The target is a bacterial four helix bundle protein.

Target sequence: MPSDLKQRTKAFALRIIRLYSALPNTTVAQVLGKQILRSGTSVGAHYREAHRARSTAEFVSKLNGGLQELEETNYWLELLAESETIEPSRLNPLSQEAGELTAIFVTLVKNAKNNEPA

Starting minibinder sequence: MKNLSVEEKRKLIEERSKANPKKFKSVKFETKIENGKVKRHVVKIYRNNSPGPIPIKAKTEDKALDKALEVIEKLE

Predicted structure:
Amino acid sequence: MPSDLKQRTKAFALRIIRLYSALPNTTVAQVLGKQILRSGTSVGAHYREAHRARSTAEFVSKLNGGLQELEETNYWLELLAESETIEPSRLNPLSQEAGELTAIFVTLVKNAKNNEPA
Amino acid sequence: MKNLSVEEKRKLIEERSKANPKKFKSVKFETKIENGKVKRHVVKIYRNNSPGPIPIKAKTEDKALDKALEVIEKLE
């Protein structure tokens, strides 16, 4: 359902916001936290922009933008875990969801490209 | 595909990604170990010019590799 994924990406954004709020007040945590806050909350924004696209090309572009934001978010999660800025096991559920959403967006981009005019 | 060993699947993934350098930068194969036990296998697919990976996670290496091949095929 399209509305289900709108809600799922919004829930993901809210979990990213809660992660940011739980980060320690160190320079590393705040710098990395602001990066993931921007990228992680932007996924849903791209998805919603795709639904109001006026062309197939714009639709594909907005979905790919969402995929790029998920790829960036995966990098920030990797840095947070590997730097031990926060206990890596506390990131596991969010990292799992980020990966699942990434796989969904790969499929969405592929399907959108299959519908592009020749 | 179902008849391929784990090693053959890794090689196929590497070959397909190298064959399309305009779309793929690299692929990494990782095993997450916690408390001395394998917790999961991760295949990280890095698209060319992408800010980060597409992570494919599964409890077995065979499943992680099958899913990674699917993702590569969709991105080709």

All structures and changes in binding described here are computational predictions, and none has been confirmed by measurement.

With P51→I/P53→V in place, predicted binding falls sharply. In the starting binder's loop, P51 rests against target E71 and E72, while P53 meets target N74 and Y75 and makes a backbone hydrogen bond to N74. The variant cannot be placed reliably on the target. Proline restricts the backbone, so the loop may have loosened, but neither mutation can be blamed alone.

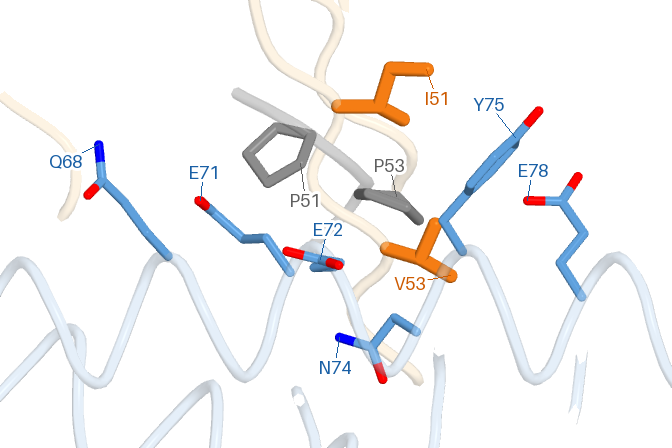
P51→I/P53→V overlaid on the earlier pose, with old side chains gray, new ones orange, and target Q68, E71, E72, N74, Y75 and E78 blue. These views use one predicted model apiece and draw its polar contacts as dashes; the text goes by what most predictions agree on, which may be fewer bonds.

Relative to the running best, still the starting design, K57→Q makes the predicted interaction much weaker. K57, on the binder's third strand, only grazes target S95 and Q96. Glutamine removes its charge and leaves the binding geometry uncertain, a larger effect than such slight contacts explain.

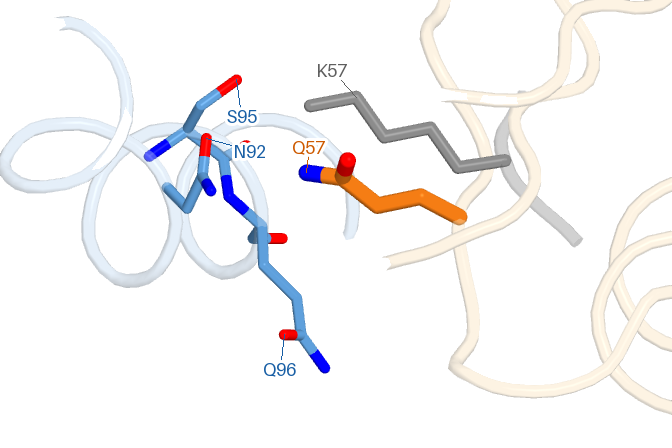
K57→Q beside target N92, S95 and Q96.

The K74→Y variant is predicted to engage the target less strongly than the running best does. K74, on the binder's second helix, lies against target V106 and K110 and hydrogen bonds to T107. No dependable placement emerges with tyrosine, so the contacts do not show why the ring fares poorly in this background.

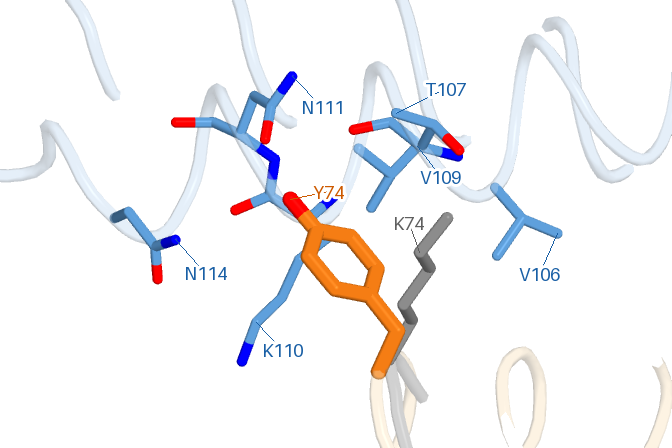
K74→Y overlaid on the earlier pose, near target V106, T107 and K110.

Introduced into the binder, I54→V greatly lowers computed affinity. I54, on the third strand, touches target E71 and T102. Valine keeps the branched, nonpolar character but is one carbon smaller, and the variant has no well-defined bound position. This suggests that the site needs the full reach of isoleucine.

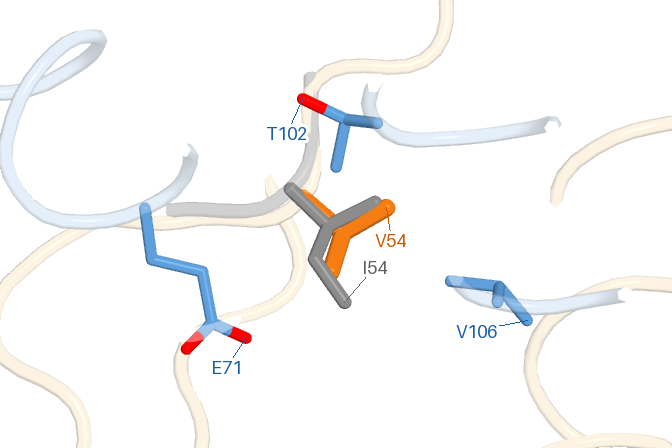
I54→V overlaid on the earlier pose, near target E71, T102 and V106.

With P51→V in place, predicted binding rises. Where proline met target E71 and E72, valine meets E72 and Y75. Binder P53 gives up its contact with Y75, and binder N49 gains a backbone hydrogen bond to target Q68. A freer backbone may let the loop settle with a compact nonpolar group against the aromatic ring. This design becomes the running best.

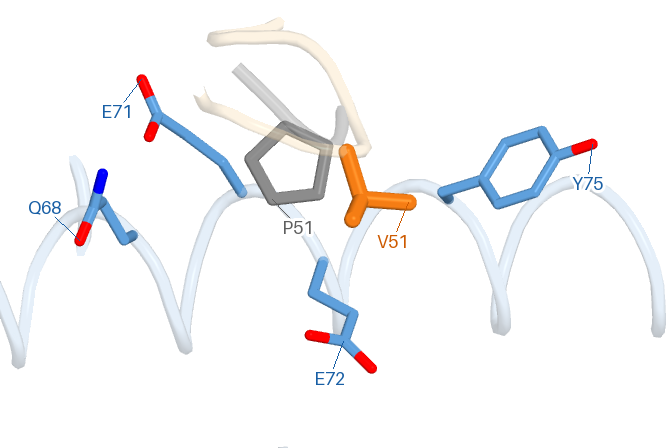
P51→V beside target Q68, E71, E72 and Y75.

Relative to the running best, K32→I/K57→Q makes the predicted interaction much stronger. Neither lysine holds a steady target contact in this background. I32, on the first strand, just brushes target N92, whereas Q57 lies against target Q96 and hydrogen bonds to its backbone. Binder R40 also gains contact with Q96 and a hydrogen bond to the N92 backbone.

Elsewhere, binder R47 and N49 lose hydrogen bonds to target N64 and Q68, and one like-charge pairing (binder K23, target K113) gives way to another (binder E30, target E82). Since K57→Q alone harms the starting design, the gain may depend on I32, V51 or the combination. Both new mutations are carried forward.

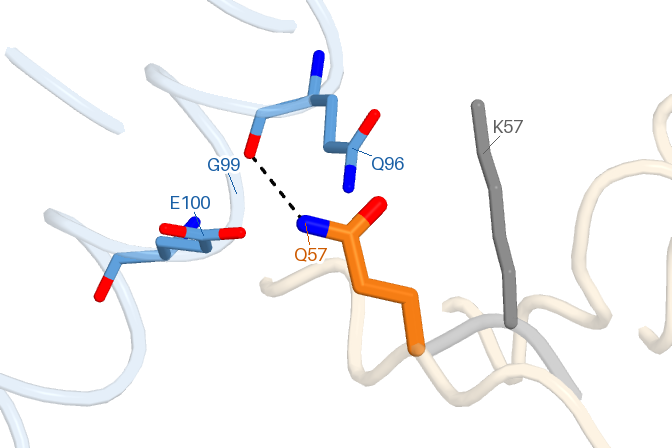
K57→Q beside target Q96, G99 and E100.

The R40→W/V51→L variant is predicted to engage the target far less strongly than the running best does. R40, on the binder's second strand, bonds to the target's N92 backbone and touches Q96, while binder V51 touches target E72. The variant cannot be positioned with confidence. Tryptophan lacks arginine's flexible polar reach and leucine may crowd the loop, but their effects are not separated.

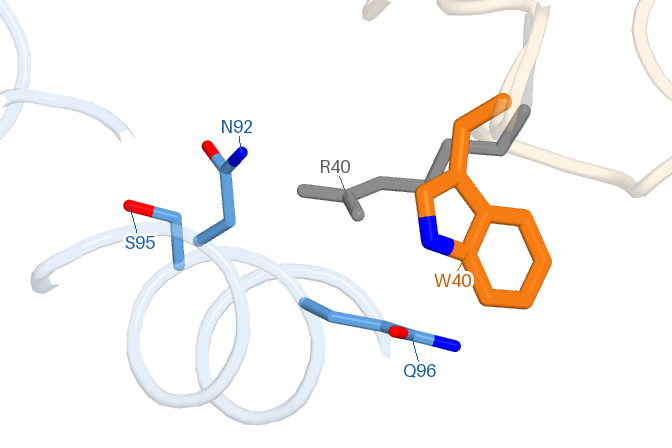
R40→W overlaid on the earlier pose, near target N92, S95 and Q96.

Introduced into the binder, P53→V/Q57→Y severely compromises modelled affinity. Binder P53 contacts target N74 and E78, with a backbone hydrogen bond to N74, whereas valine merely skims E78. Y57 leaves target Q96 for A81, E82 and P88, forming a hydrogen bond to E82 and a backbone hydrogen bond to N92. The binder sits differently, and its new contacts apparently do not repay those lost.

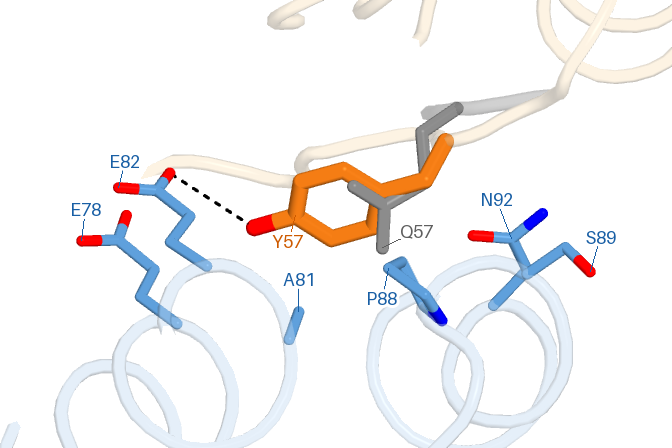
Q57→Y near target A81, E82, P88 and N92, with the old binder overlaid on the new pose.

With L75→D in place, predicted binding falls steeply. L75, on the binder's second helix, makes a hydrophobic contact with target V106, and the aspartate variant finds no reliable placement. A carboxylate is probably costly to strip of water beside valine, and aspartate may also destabilize the helix.

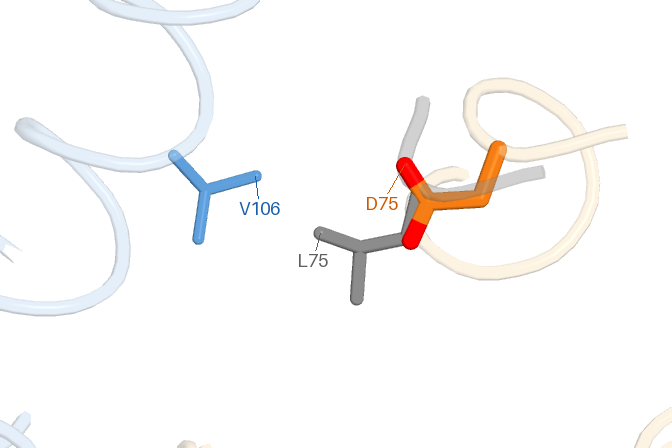
L75→D overlaid on the earlier pose, near target V106.

Relative to the running best, which carries I32, V51 and Q57, K74→Y makes the predicted interaction stronger. Tyrosine keeps the contacts with target V106 and K110 but loses the hydrogen bond to T107. Binder L75 comes away from V106, and the like-charge pairing of binder E30 with target E82 disappears. The broad ring plausibly covers valine and the nonpolar stem of lysine well. Because the same mutation harms the starting design, its benefit seems to depend on the intervening changes. Y74 is retained.

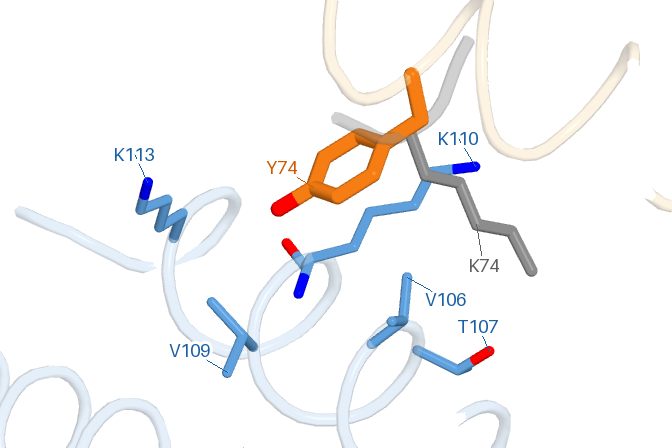
K74→Y beside target V106, T107, V109, K110 and K113.

The E34→Y/I54→K variant is expected to engage the target far less strongly than the running best does. E34, on the binder's first strand, hydrogen bonds to target N92, and binder I54 now nestles among target E71, T102 and V106. The variant's bound position is uncertain. Burying a charge at 54 is a plausible cause, though tyrosine at 34 may contribute.

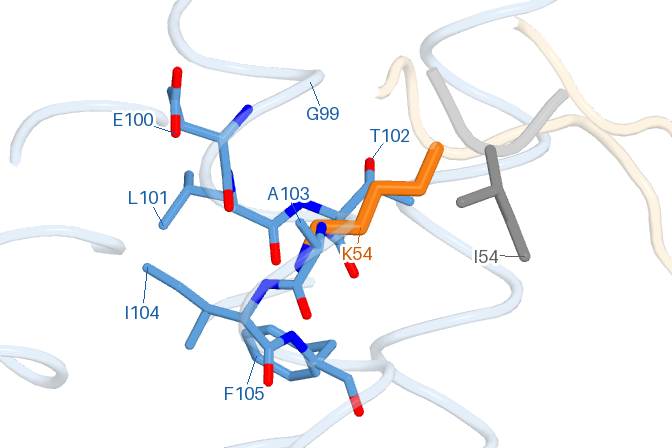
I54→K overlaid on the earlier pose, near target G99, T102 and A103.

Introduced into the binder, Y74→E gives a much poorer computed affinity. Glutamate still touches target K110 but loses V106. Farther off, binder E34 and R40 lose their hydrogen bonds to target N92, and R40 also loses its bond to Q96. Although glutamate complements the charge of K110, no salt bridge appears, suggesting that covering V106 matters more.

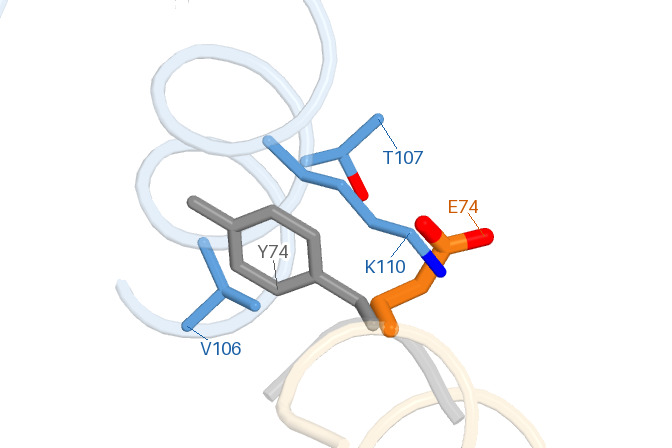
Y74→E near target V106, T107 and K110, with the old binder overlaid on the new pose.

With I54→T in place, predicted binding falls a long way. Threonine keeps contact with target T102 and forms a hydrogen bond to E71, but no longer reaches V106. Together with the valine result, this implies that the position needs nonpolar bulk, which a new hydrogen bond does not replace.

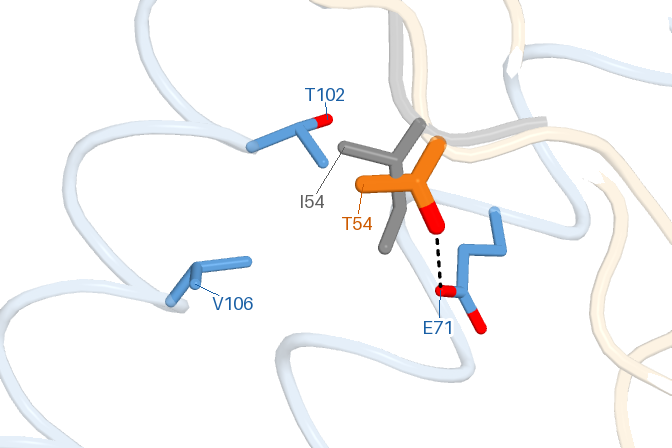
I54→T beside target E71, T102 and V106.

Relative to the running best, R47→K makes the predicted interaction much weaker. R47, on the binder's second strand, forms a salt bridge with target E71. Lysine preserves the charge, yet the variant has no trustworthy placement. Arginine's length and its flat, hydrogen-bonding guanidinium group therefore appear to matter.

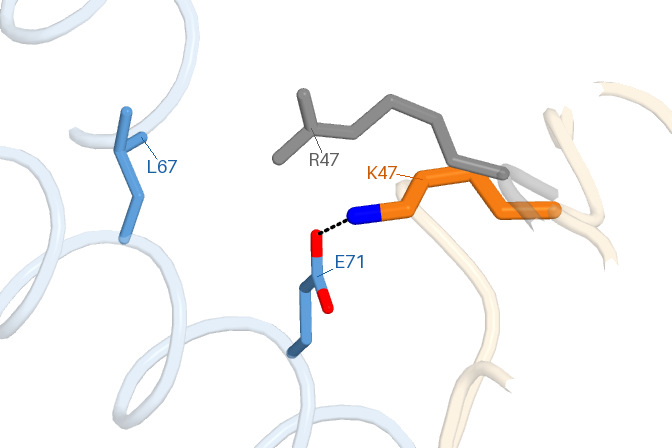
R47→K beside target L67 and E71.

The R47→K/I56→W variant is predicted to engage the target far less strongly than the running best does. It replaces the arginine paired with target E71 and enlarges a third-strand residue that only lightly meets target A103. The binding geometry is again unresolved. Tryptophan does not rescue R47→K, and its own effect remains unknown.

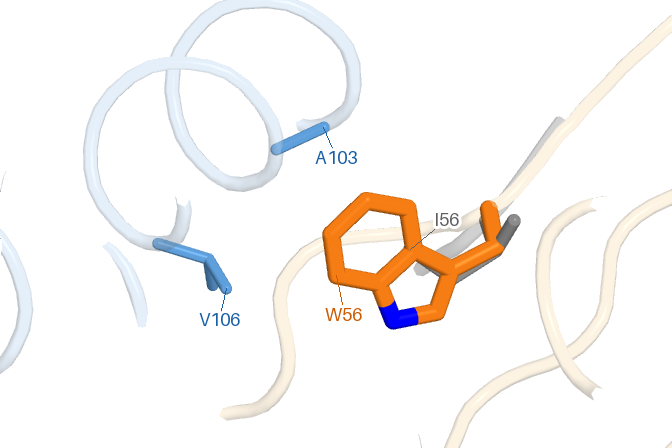
I56→W overlaid on the earlier pose, near target A103 and V106.

Introduced into the binder, R40→K greatly reduces modelled affinity. Lysine keeps a hydrogen bond to target Q96 but loses both the packing against that residue and the bond to the N92 backbone. Its single amino group apparently cannot span the partners that arginine holds together.

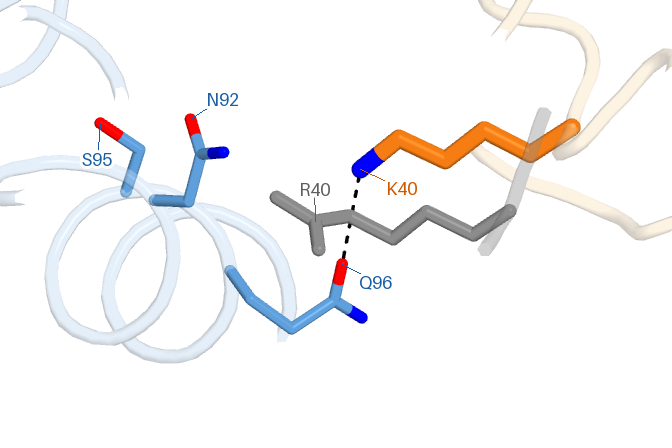
R40→K beside target N92, S95 and Q96.

The best design overall carries K32→I/P51→V/K57→Q/K74→Y. It is predicted to bind far more strongly than the starting design, and its interface is modelled with confidence.

Final sequence: MKNLSVEEKRKLIEERSKANPKKFKSVKFETIIENGKVKRHVVKIYRNNSVGPIPIQAKTEDKALDKALEVIEYLE

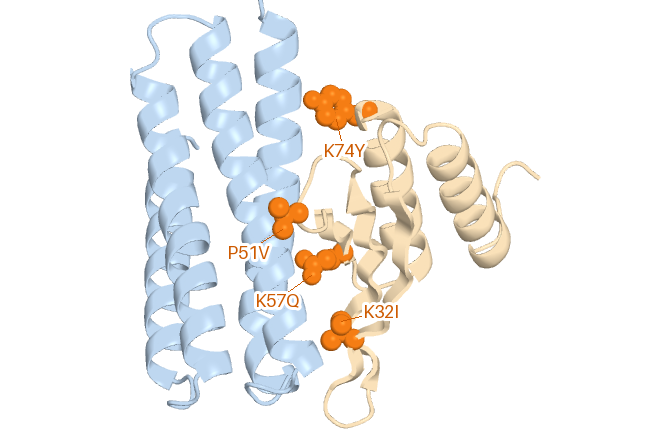
The whole final complex, with the target pale blue, the binder pale orange, and side chains that differ from the start as orange spheres.

Against this target, the predictions favor nonpolar packing flanked by well-fitted polar contacts. Binder I54 fills the space among target E71, T102 and V106, binder P55 lies against target N74, G99 and T102, and an aromatic residue at binder position 74 covers target V106 and K110. In the binder's loop, the favored arrangement sets a compact valine at 51 against target E72 and Y75 and keeps P53 at target N74.

Among polar contacts, the predictions favor arginine at binder position 47 for target E71 and at 40 for target N92 and Q96, with binder E34 and Q57 bonding to the latter patch. Binder K44 and Y46 also engage target E78, and binder S50 bonds to target E71, though these positions are untested.

The predictions disfavor lysine in place of either arginine, smaller or polar residues at 54, and acidic residues at 74 or 75. They support Q57 and Y74 only in combination with other mutations, since each alone lowers the starting design's predicted binding.